# Substitutions in a minibinder against a glycosyltransferase 2-like protein

The target was a glycosyltransferase 2-like domain-containing protein from Gammaproteobacteria.

Target sequence: MAVNDLVSIIMPSYNSEFTIPESIDSVIYQKYSDWELIIVDDRSTDNTWQVIQKYADKYENIHAYQNKKNLGAGASRNFAIEKARGRFIAFLDSDDLWTEDKLAEQIPFMLENNYSLTYTHYSRFNSEEELSVVTAPEYTTYKKLMYSNVIGCLTAVYDTQALGKRYMPLIRKRQDMGLWLDILKDTPKAYCLPKPLAKYRMDSGMTANKFSVLSYQWKFYRDVVGLSLPRSLFTFSVYAVKGTMKHRTKRKS

Starting binder sequence: MSPEERLAHAERELQAFIDAFEPYFDEWERIQRTGDNSEAAKRRDRTLREAAFRALRRLLPAVFQ

Predicted starting complex, target first:
């Protein structure tokens, strides 16, 4: 029988008072109307929670929760997934945007092709302008994803009717990659809708140095995925090479 | 050659490199798990290493071209 095609949109939030209104508005303006937005505030220290509550008071399909203490984005996403009632689980951080067509294009793409996990292209933007488009391959697999996380979290949708609810590993970084790898153990491919249906904010102000970024990826292979030392060295090396190649060809339209 | 064509070529050679190394790691992991030290296992290991090294030699010019 027809199950509802409700999309549960997962929005973790922390200290996002200036960006979260745009992010929530991009959900409200979706042409696809069958959605719920689940916002989990991770104990913000600015006005983020008050902003979230105002939206939840105004819109019946926006549901607001606040963690008892700062638990991180993965825990916040997992709490929201637990509350989700929709067939489809989608992800949007509190500083990123969707185009108004995103769900109206992506959900039929999944239904018509019987795809369980999909992603899209996305564009980057800052306070002044929309920047380059980040493209992704037509499909990926467990093995391919290991070498390059081509699935932008802000673009991803998975079908709980096919997969059940799946949760992110509670790790410092790469929580989304862990979720995609878990799903890809049970479905052979994830597919790309090759349109830039989401917008990634470039003004995040990350302070982690490049050694820190590399050490998170190494720990992910060794501790989360559990790869052997030789395979970890190989996979890490391929990851680095792919990153280098992307830098050589930046600014593709 | 355009930047797009160079990237596509490098990506094809990188994929071939991955495809050559994956069976080597599968065999290495099998040997570690089973303790297989047979002559057949040694021959498979050498064959897989040689194929992987050949793919590496093709990859390097594609990445640095």
């Amino acid at each position: 029988m027809a199950v509802n095609d409700l999309v549960s949109i997962i929005m973790p939030s922390y200290n996002s008072e200036f960006t979260i209104p745009e992010s929530i508005d991009s959900v409200i303006y979706q042409k696809y109307s069958d959605w719920e937005l689940i916002i989990v505030d991770d104990r913000s220290t600015d006005n983020t929670w008050q902003v979230i509550q105002k939206y939840a008071d105004k819109y019946e399909n926006i549901h607001a929760y606040q963690n008892k203490k700062n638990l991180g984005a993965g825990a916040s996403r997992n709490f929201a997934i637990e509350k989700a009632r929709g067939r489809f689980i989608a992800f949007l951080d509190s500083d990123d945007l969707w185009t108004e067509d995103k769900l109206a294009e992506q959900i039929p793409f999944m239904l018509e092709n019987n795809y369980s996990l999909t992603y899209t292209h996305y564009s980057r933007f800052n306070s002044e302008e929309e920047l380059s488009v980040v493209t992704a391959p037509e499909y990926t697999t467990y093995k391919k994803l290991m070498y390059s996380n081509v699935i932008g979290c802000l673009t991803a949708v998975y079908d709980t009717q096919a997969l059940g609810k799946r949760y992110m590993p509670l790790i410092r970084k790469r929580q989304d990659m862990g979720l995609w790898l878990d799903i890809l153990k049970d479905t052979p491919k994830a597919y790309c809708l090759p349109k830039p249906l989401a917008k990634y904010r470039m003004d995040s102000g990350m302070t982690a140095n490049k050694f820190s970024v590399l050490s998170y990826q190494w720990k992910f292979y060794r501790d989360v995925v559990g790869l052997s030392l030789p395979r970890s060295l190989f996979t890490f090396s391929v990851y680095a090479v792919k990153g280098t190649m992307k830098h050589r060809t930046k600014r593709k339209s | 050659m355009s930047p797009e064509e160079r990237l596509a070529h490098a990506e094809r050679e990188l994929q071939a490199f991955i495809d050559a190394f994956e069976p080597y790691f599968d065999e290495w992991e099998r040997i570690q798990r089973t303790g297989d030290n047979s002559e057949a296992a040694k021959r498979r290991d050498r064959t897989l290493r040689e194929a992987a090294f050949r793919a590496l030699r093709r990859l390097l010019p594609a990445v640095f071209q």

All structures and outcomes described here were computed, and none was measured experimentally.

## Val63→Glu

With Val63→Glu, the binder was predicted to hold the target more firmly than the starting design did. Val63, in the binder's second helix, had rested against target Val241 and formed a backbone hydrogen bond to target Arg248, whereas glutamate found no lasting partner. Binder Glu29 gained contact with target Arg231, but the contacts did not clearly explain the improvement. This candidate became the baseline, the design on which further substitutions were made.

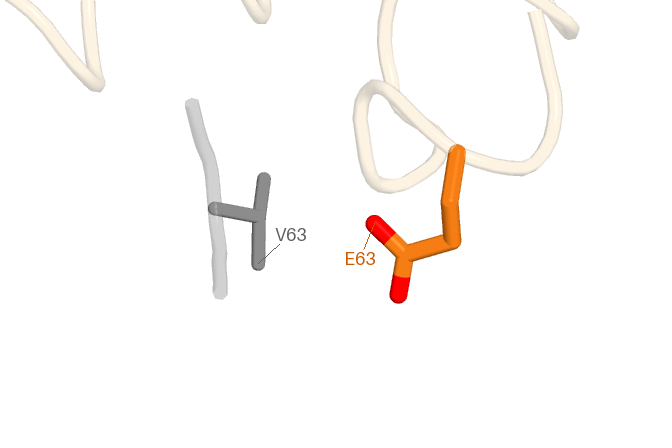
Val63→Glu, with the old binder overlaid on the new pose, the old side chain gray and the new one orange; target residues, blue in close-ups, are here too distant to be drawn. Throughout, dashed lines are the polar contacts of just the one model drawn; the discussion ignores those that don't recur across predictions.

## Leu7→His

In simulations of the complex, the Leu7→His candidate was predicted to bind about as favorably as the baseline. Leu7, early in the binder's first helix, had touched target Met245 and Thr249, and histidine kept only Thr249. The methionine contact therefore appeared dispensable. The baseline was unchanged.

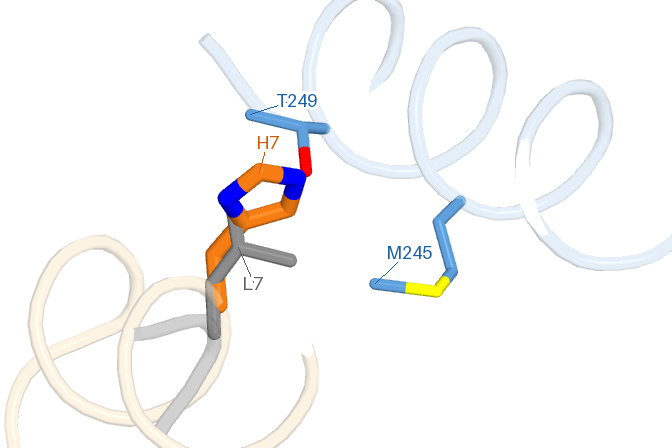
Leu7→His beside target Met245 and Thr249.

## Leu7→Phe

Leu7→Phe left predicted affinity about the same. The aromatic ring kept target Met245 and lost Thr249, the reverse of histidine, suggesting that neither contact alone mattered much. Leu7 was retained.

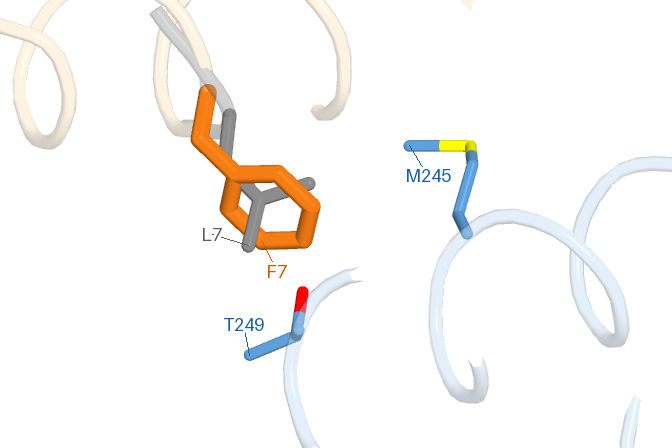
Leu7→Phe beside target Met245 and Thr249.

## Phe17→Met + Glu63→Phe

Compared with the baseline, the binder carrying Phe17→Met + Glu63→Phe showed a large gain in predicted affinity. In the first helix, Met17 lay against target Phe234, as phenylalanine had. In the second, Phe63 reached target Val241 and Met245, where glutamate had made no stable contact. Covering these nonpolar side chains plausibly helped, although the effects of the two substitutions could not be separated. Both were carried forward.

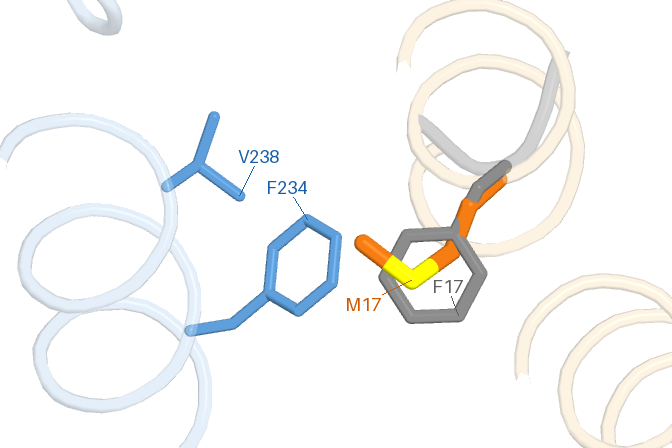
Phe17→Met with target Phe234 and Val238.

## Phe25→Arg

If tested, Phe25→Arg would be expected to fall far behind the baseline. Phe25, in the first helix, had nestled against target Pro230, Arg231 and Phe234. With arginine, the binder could not be placed reliably, so its new contacts were unknown. A positive charge was probably ill suited to a partly nonpolar site beside target Arg231. The candidate was dropped.

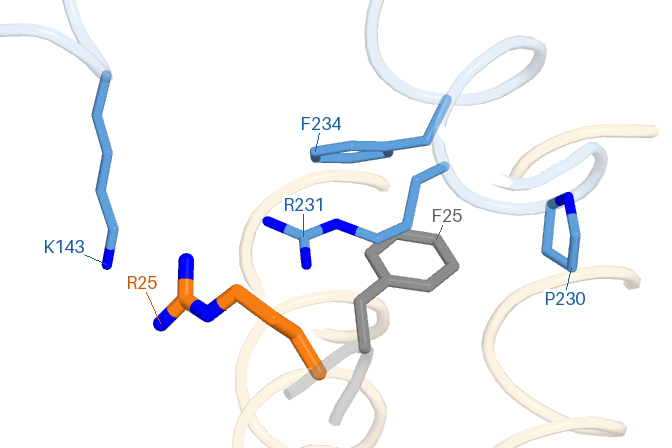
Phe25→Arg with target Lys143, Pro230, Arg231 and Phe234.

## Leu59→Phe

Leu59→Phe improved modelled binding. Leu59, in the second helix, had made no persistent contact, and the larger ring only grazed target Val241. Elsewhere, binder Leu14 gained contact with target Val241, while binder Phe63 reached target Thr244 and formed a backbone hydrogen bond to target Arg248. The benefit may thus have come from better seating of these neighbors. This candidate became the baseline.

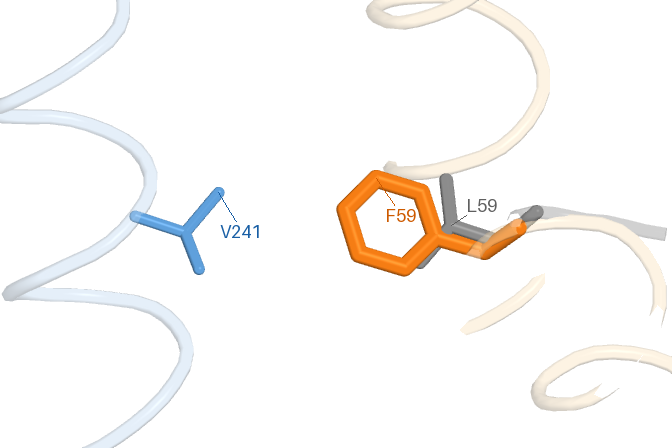
Leu59→Phe near target Val241.

## Phe21→Ser + Glu29→Lys

With Phe21→Ser + Glu29→Lys, both in the first helix, the binder was predicted to hold the target far less firmly. Ser21 kept the contact with target Phe234 and added a hydrogen bond to target Lys143. Lys29 lost the glutamate's hydrogen bond to target Ser228 and its salt bridge with target Arg231. The binder also shifted, rearranging the contacts of its residues 7, 14, 17 and 18. Either the lost ring or the reversed charge could have been responsible, and neither substitution was kept.

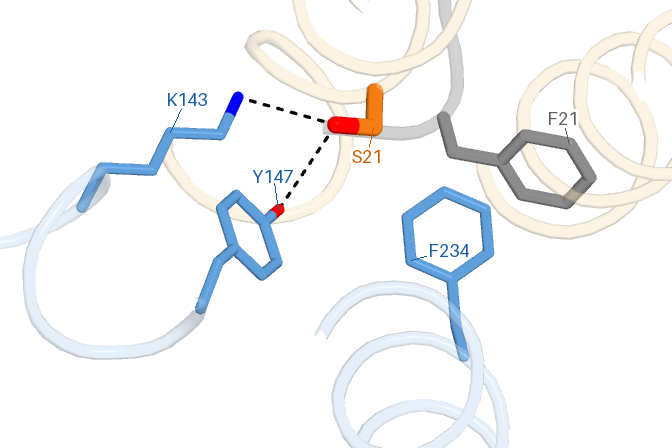
Phe21→Ser with target Lys143, Tyr147 and Phe234.

## Phe25→Leu

In simulations, the Phe25→Leu candidate was predicted to bind more favorably than the baseline. Leucine met the same target residues as phenylalanine, Pro230, Arg231 and Phe234, while binder Leu14 lost contact with target Val238. These contacts did not account for the gain, though a smaller nonpolar side chain may have fitted more comfortably. Leu25 was carried forward.

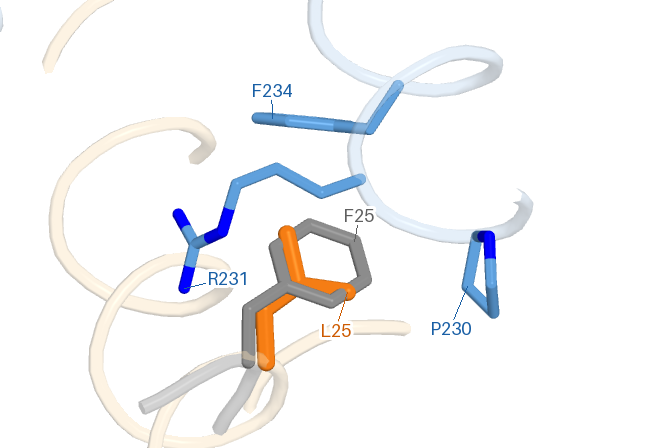
Phe25→Leu with target Pro230, Arg231 and Phe234.

## Leu25→Met + Phe63→Pro

For Leu25→Met + Phe63→Pro, predicted affinity worsened. Met25 kept target Arg231 and Phe234 but lost Pro230. Pro63 gave up all of the ring's contacts, with target Val241, Thr244, Met245 and Arg248, along with the backbone hydrogen bond. New contacts from binder Leu14 to target Val238 and from binder Glu22 to target Tyr147 evidently did not compensate. Proline can also distort a helix, but the loss could not be assigned to either substitution alone. Both were discarded.

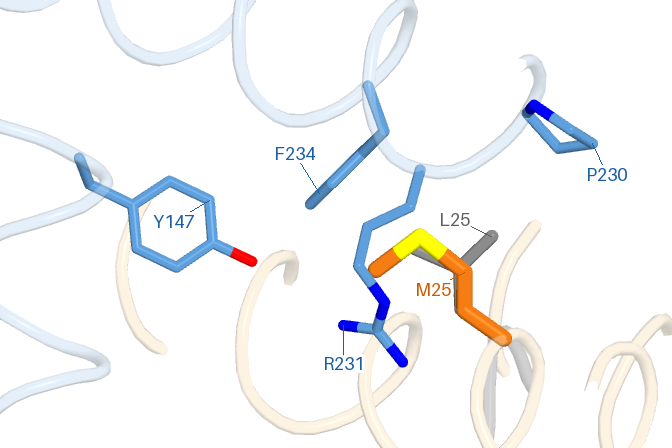
Leu25→Met with target Tyr147, Pro230, Arg231 and Phe234.

## Glu22→Pro

In a test, Glu22→Pro would be expected to trail the baseline. Glu22, in the first helix, had formed salt bridges with target Lys143 and Arg231 and a hydrogen bond to target Tyr147. Proline touched only target Phe234, with which binder Ile18 lost contact. Removal of the polar network was the likely cause, and Glu22 was retained.

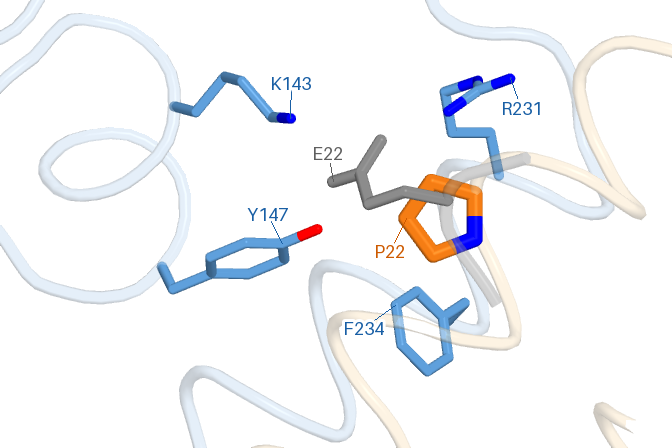
Glu22→Pro with target Lys143, Tyr147, Arg231 and Phe234.

## Leu7→Phe, revisited

On the updated baseline, Leu7→Phe again had little effect on modelled binding. Here leucine touched only target Met245, and phenylalanine added target Thr249. The extra contact brought no evident benefit, consistent with a tolerant position, and the substitution was not adopted.

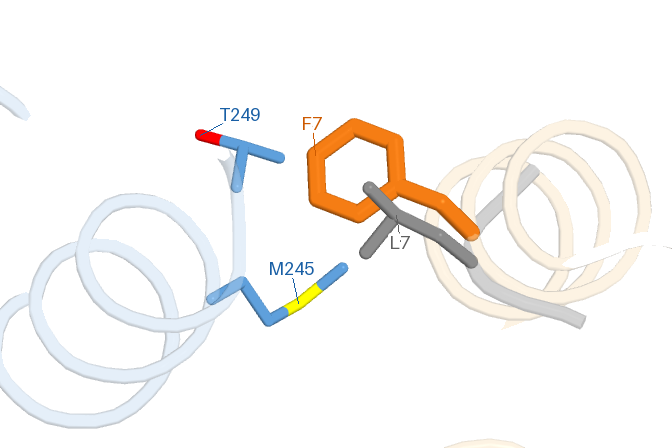
Leu7→Phe with target Met245 and Thr249.

## Pro3→Trp

With Pro3→Trp, the binder was predicted to hold the target about as firmly as before. Pro3, at the start of the first helix, had only brushed target Lys252, whereas tryptophan lay against both Lys252 and Arg248. Binder Glu22 gained contact with target Tyr147, and binder Asp26 formed a salt bridge with target Lys143. Why these additions gave no advantage was unclear. The baseline stood.

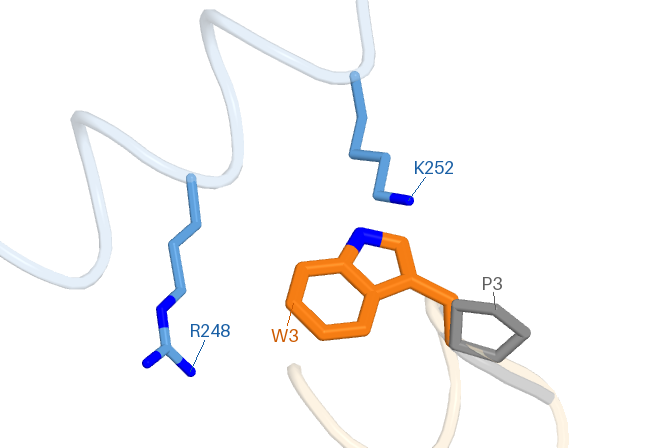
Pro3→Trp with target Arg248 and Lys252.

## Ile18→Phe

In the simulated complex, the Ile18→Phe candidate was predicted to bind far less favorably than the baseline. Ile18, midway along the first helix, had fitted among target Tyr147, Phe234 and Val238. Phenylalanine kept the first two but exchanged Val238 for target Lys143, and binder Leu7 gained target Thr249. The ring was probably too bulky for the space that the branched side chain had filled. Ile18 was retained.

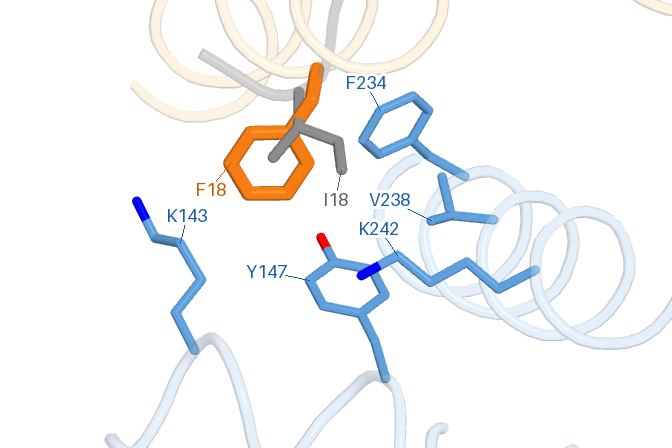
Ile18→Phe with target Lys143, Tyr147, Phe234, Val238 and Lys242.

## Pro3→Gln

With Pro3→Gln, predicted affinity was maintained. Glutamine traded the proline's marginal contact with target Lys252 for similarly faint ones with target Arg248 and Arg251. As with tryptophan, this peripheral position seemed to contribute little, and Pro3 stayed.

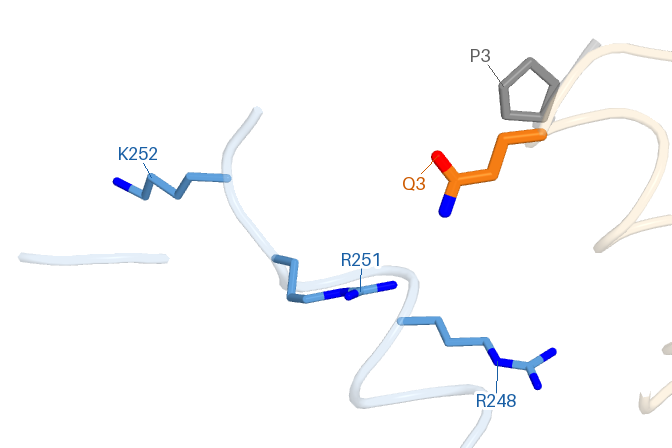
Pro3→Gln near target Arg248, Arg251 and Lys252.

## Phe21→Tyr

Relative to the baseline, the binder carrying Phe21→Tyr showed essentially no change in predicted affinity. Both rings sat against target Phe234, and the added hydroxyl found no partner on the target. Either aromatic residue appeared adequate, and Phe21 was kept.

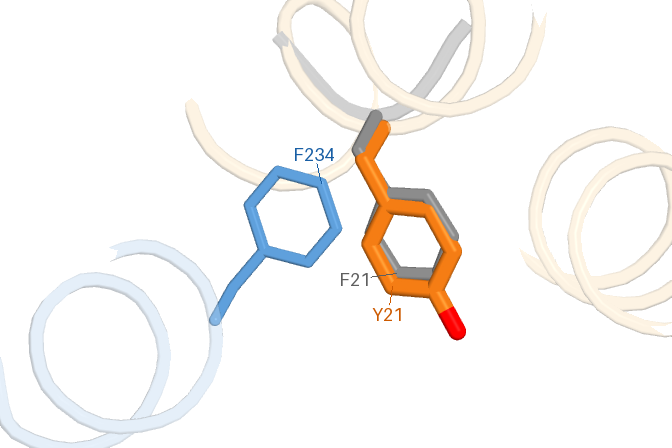
Phe21→Tyr beside target Phe234.

## Glu22→Phe

If tested, Glu22→Phe would be expected to come out far behind the baseline. The ring contacted target Lys143, Tyr147 and Phe234, but could not reproduce the glutamate's salt bridges or hydrogen bond. Together with the proline result, this suggested that nonpolar contact could not replace charge pairing here. The candidate was dropped.

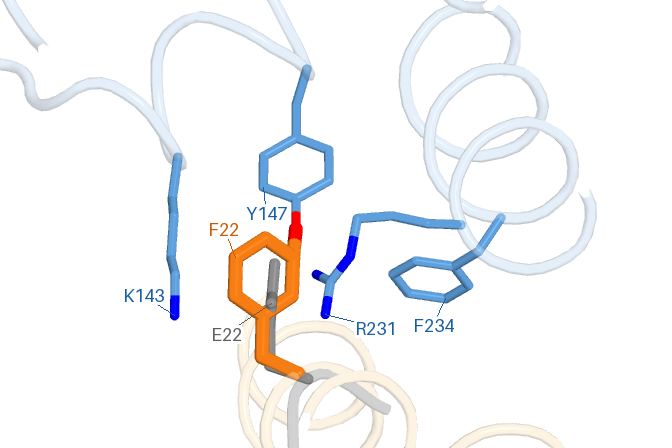
Glu22→Phe with target Lys143, Tyr147, Arg231 and Phe234.

## Leu25→Val + Glu29→Phe

Leu25→Val + Glu29→Phe greatly worsened modelled binding, and no dependable arrangement of the complex emerged. In the baseline, Leu25 had contacted target Pro230, Arg231 and Phe234, while Glu29 had made polar bonds to target Ser228 and Arg231. Valine is shorter than leucine and less favorable in helices, and phenylalanine cannot form a salt bridge, so either or both may have contributed. Neither was kept.

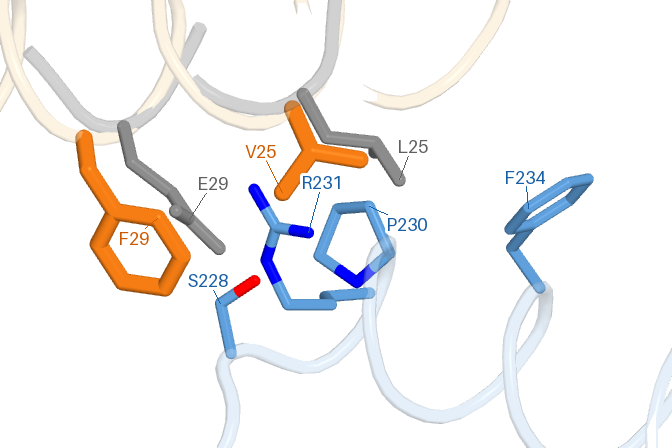
Leu25→Val + Glu29→Phe, overlaid on the earlier design's pose, with target Ser228, Pro230, Arg231 and Phe234.

## Final design

The best design differed from the start by Phe17→Met + Phe25→Leu + Leu59→Phe + Val63→Phe. It was predicted to bind far better than the starting design, and its interface was modelled with confidence.

Final binder sequence: MSPEERLAHAERELQAMIDAFEPYLDEWERIQRTGDNSEAAKRRDRTLREAAFRALRRFLPAFFQ

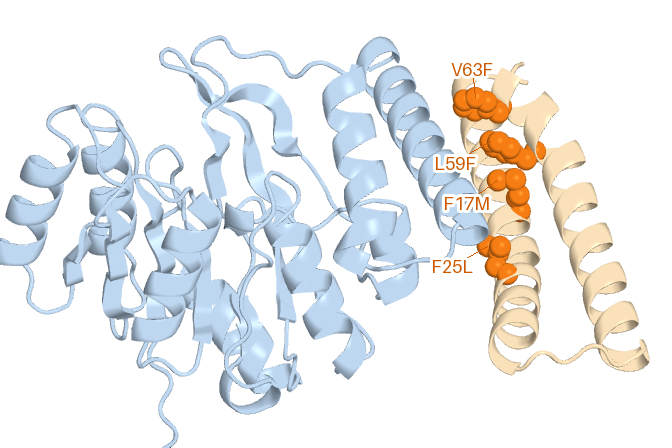
The whole final complex, with the target pale blue, the binder pale orange and side chains that differ from the start as orange spheres.

The predictions favored a nonpolar face on the binder's first helix, with Met17, Ile18, Phe21 and Leu25 gathered around target Phe234. Shape appeared to matter, since isoleucine at 18 and leucine at 25 both outperformed phenylalanine, while position 21 accepted phenylalanine or tyrosine. On the second helix, the favored design placed phenylalanines at 59 and 63 against target Val241, the latter also covering target Thr244, Met245 and Arg248. The separate contributions of Met17 and Phe63 remained unresolved.

Beside this face, the predictions favored acidic side chains toward target Lys143 and Arg231. The evidence was clearest for binder Glu22 and weaker for Glu29, which was altered only in paired substitutions. Binder positions 3 and 7 tolerated every replacement tried. The changes to avoid, according to the predictions, were a positive charge at 25, a bulky ring at 18 and loss of the carboxylate at 22, and, less certainly, serine at 21, methionine or valine at 25, proline at 63 and removal of the acid at 29.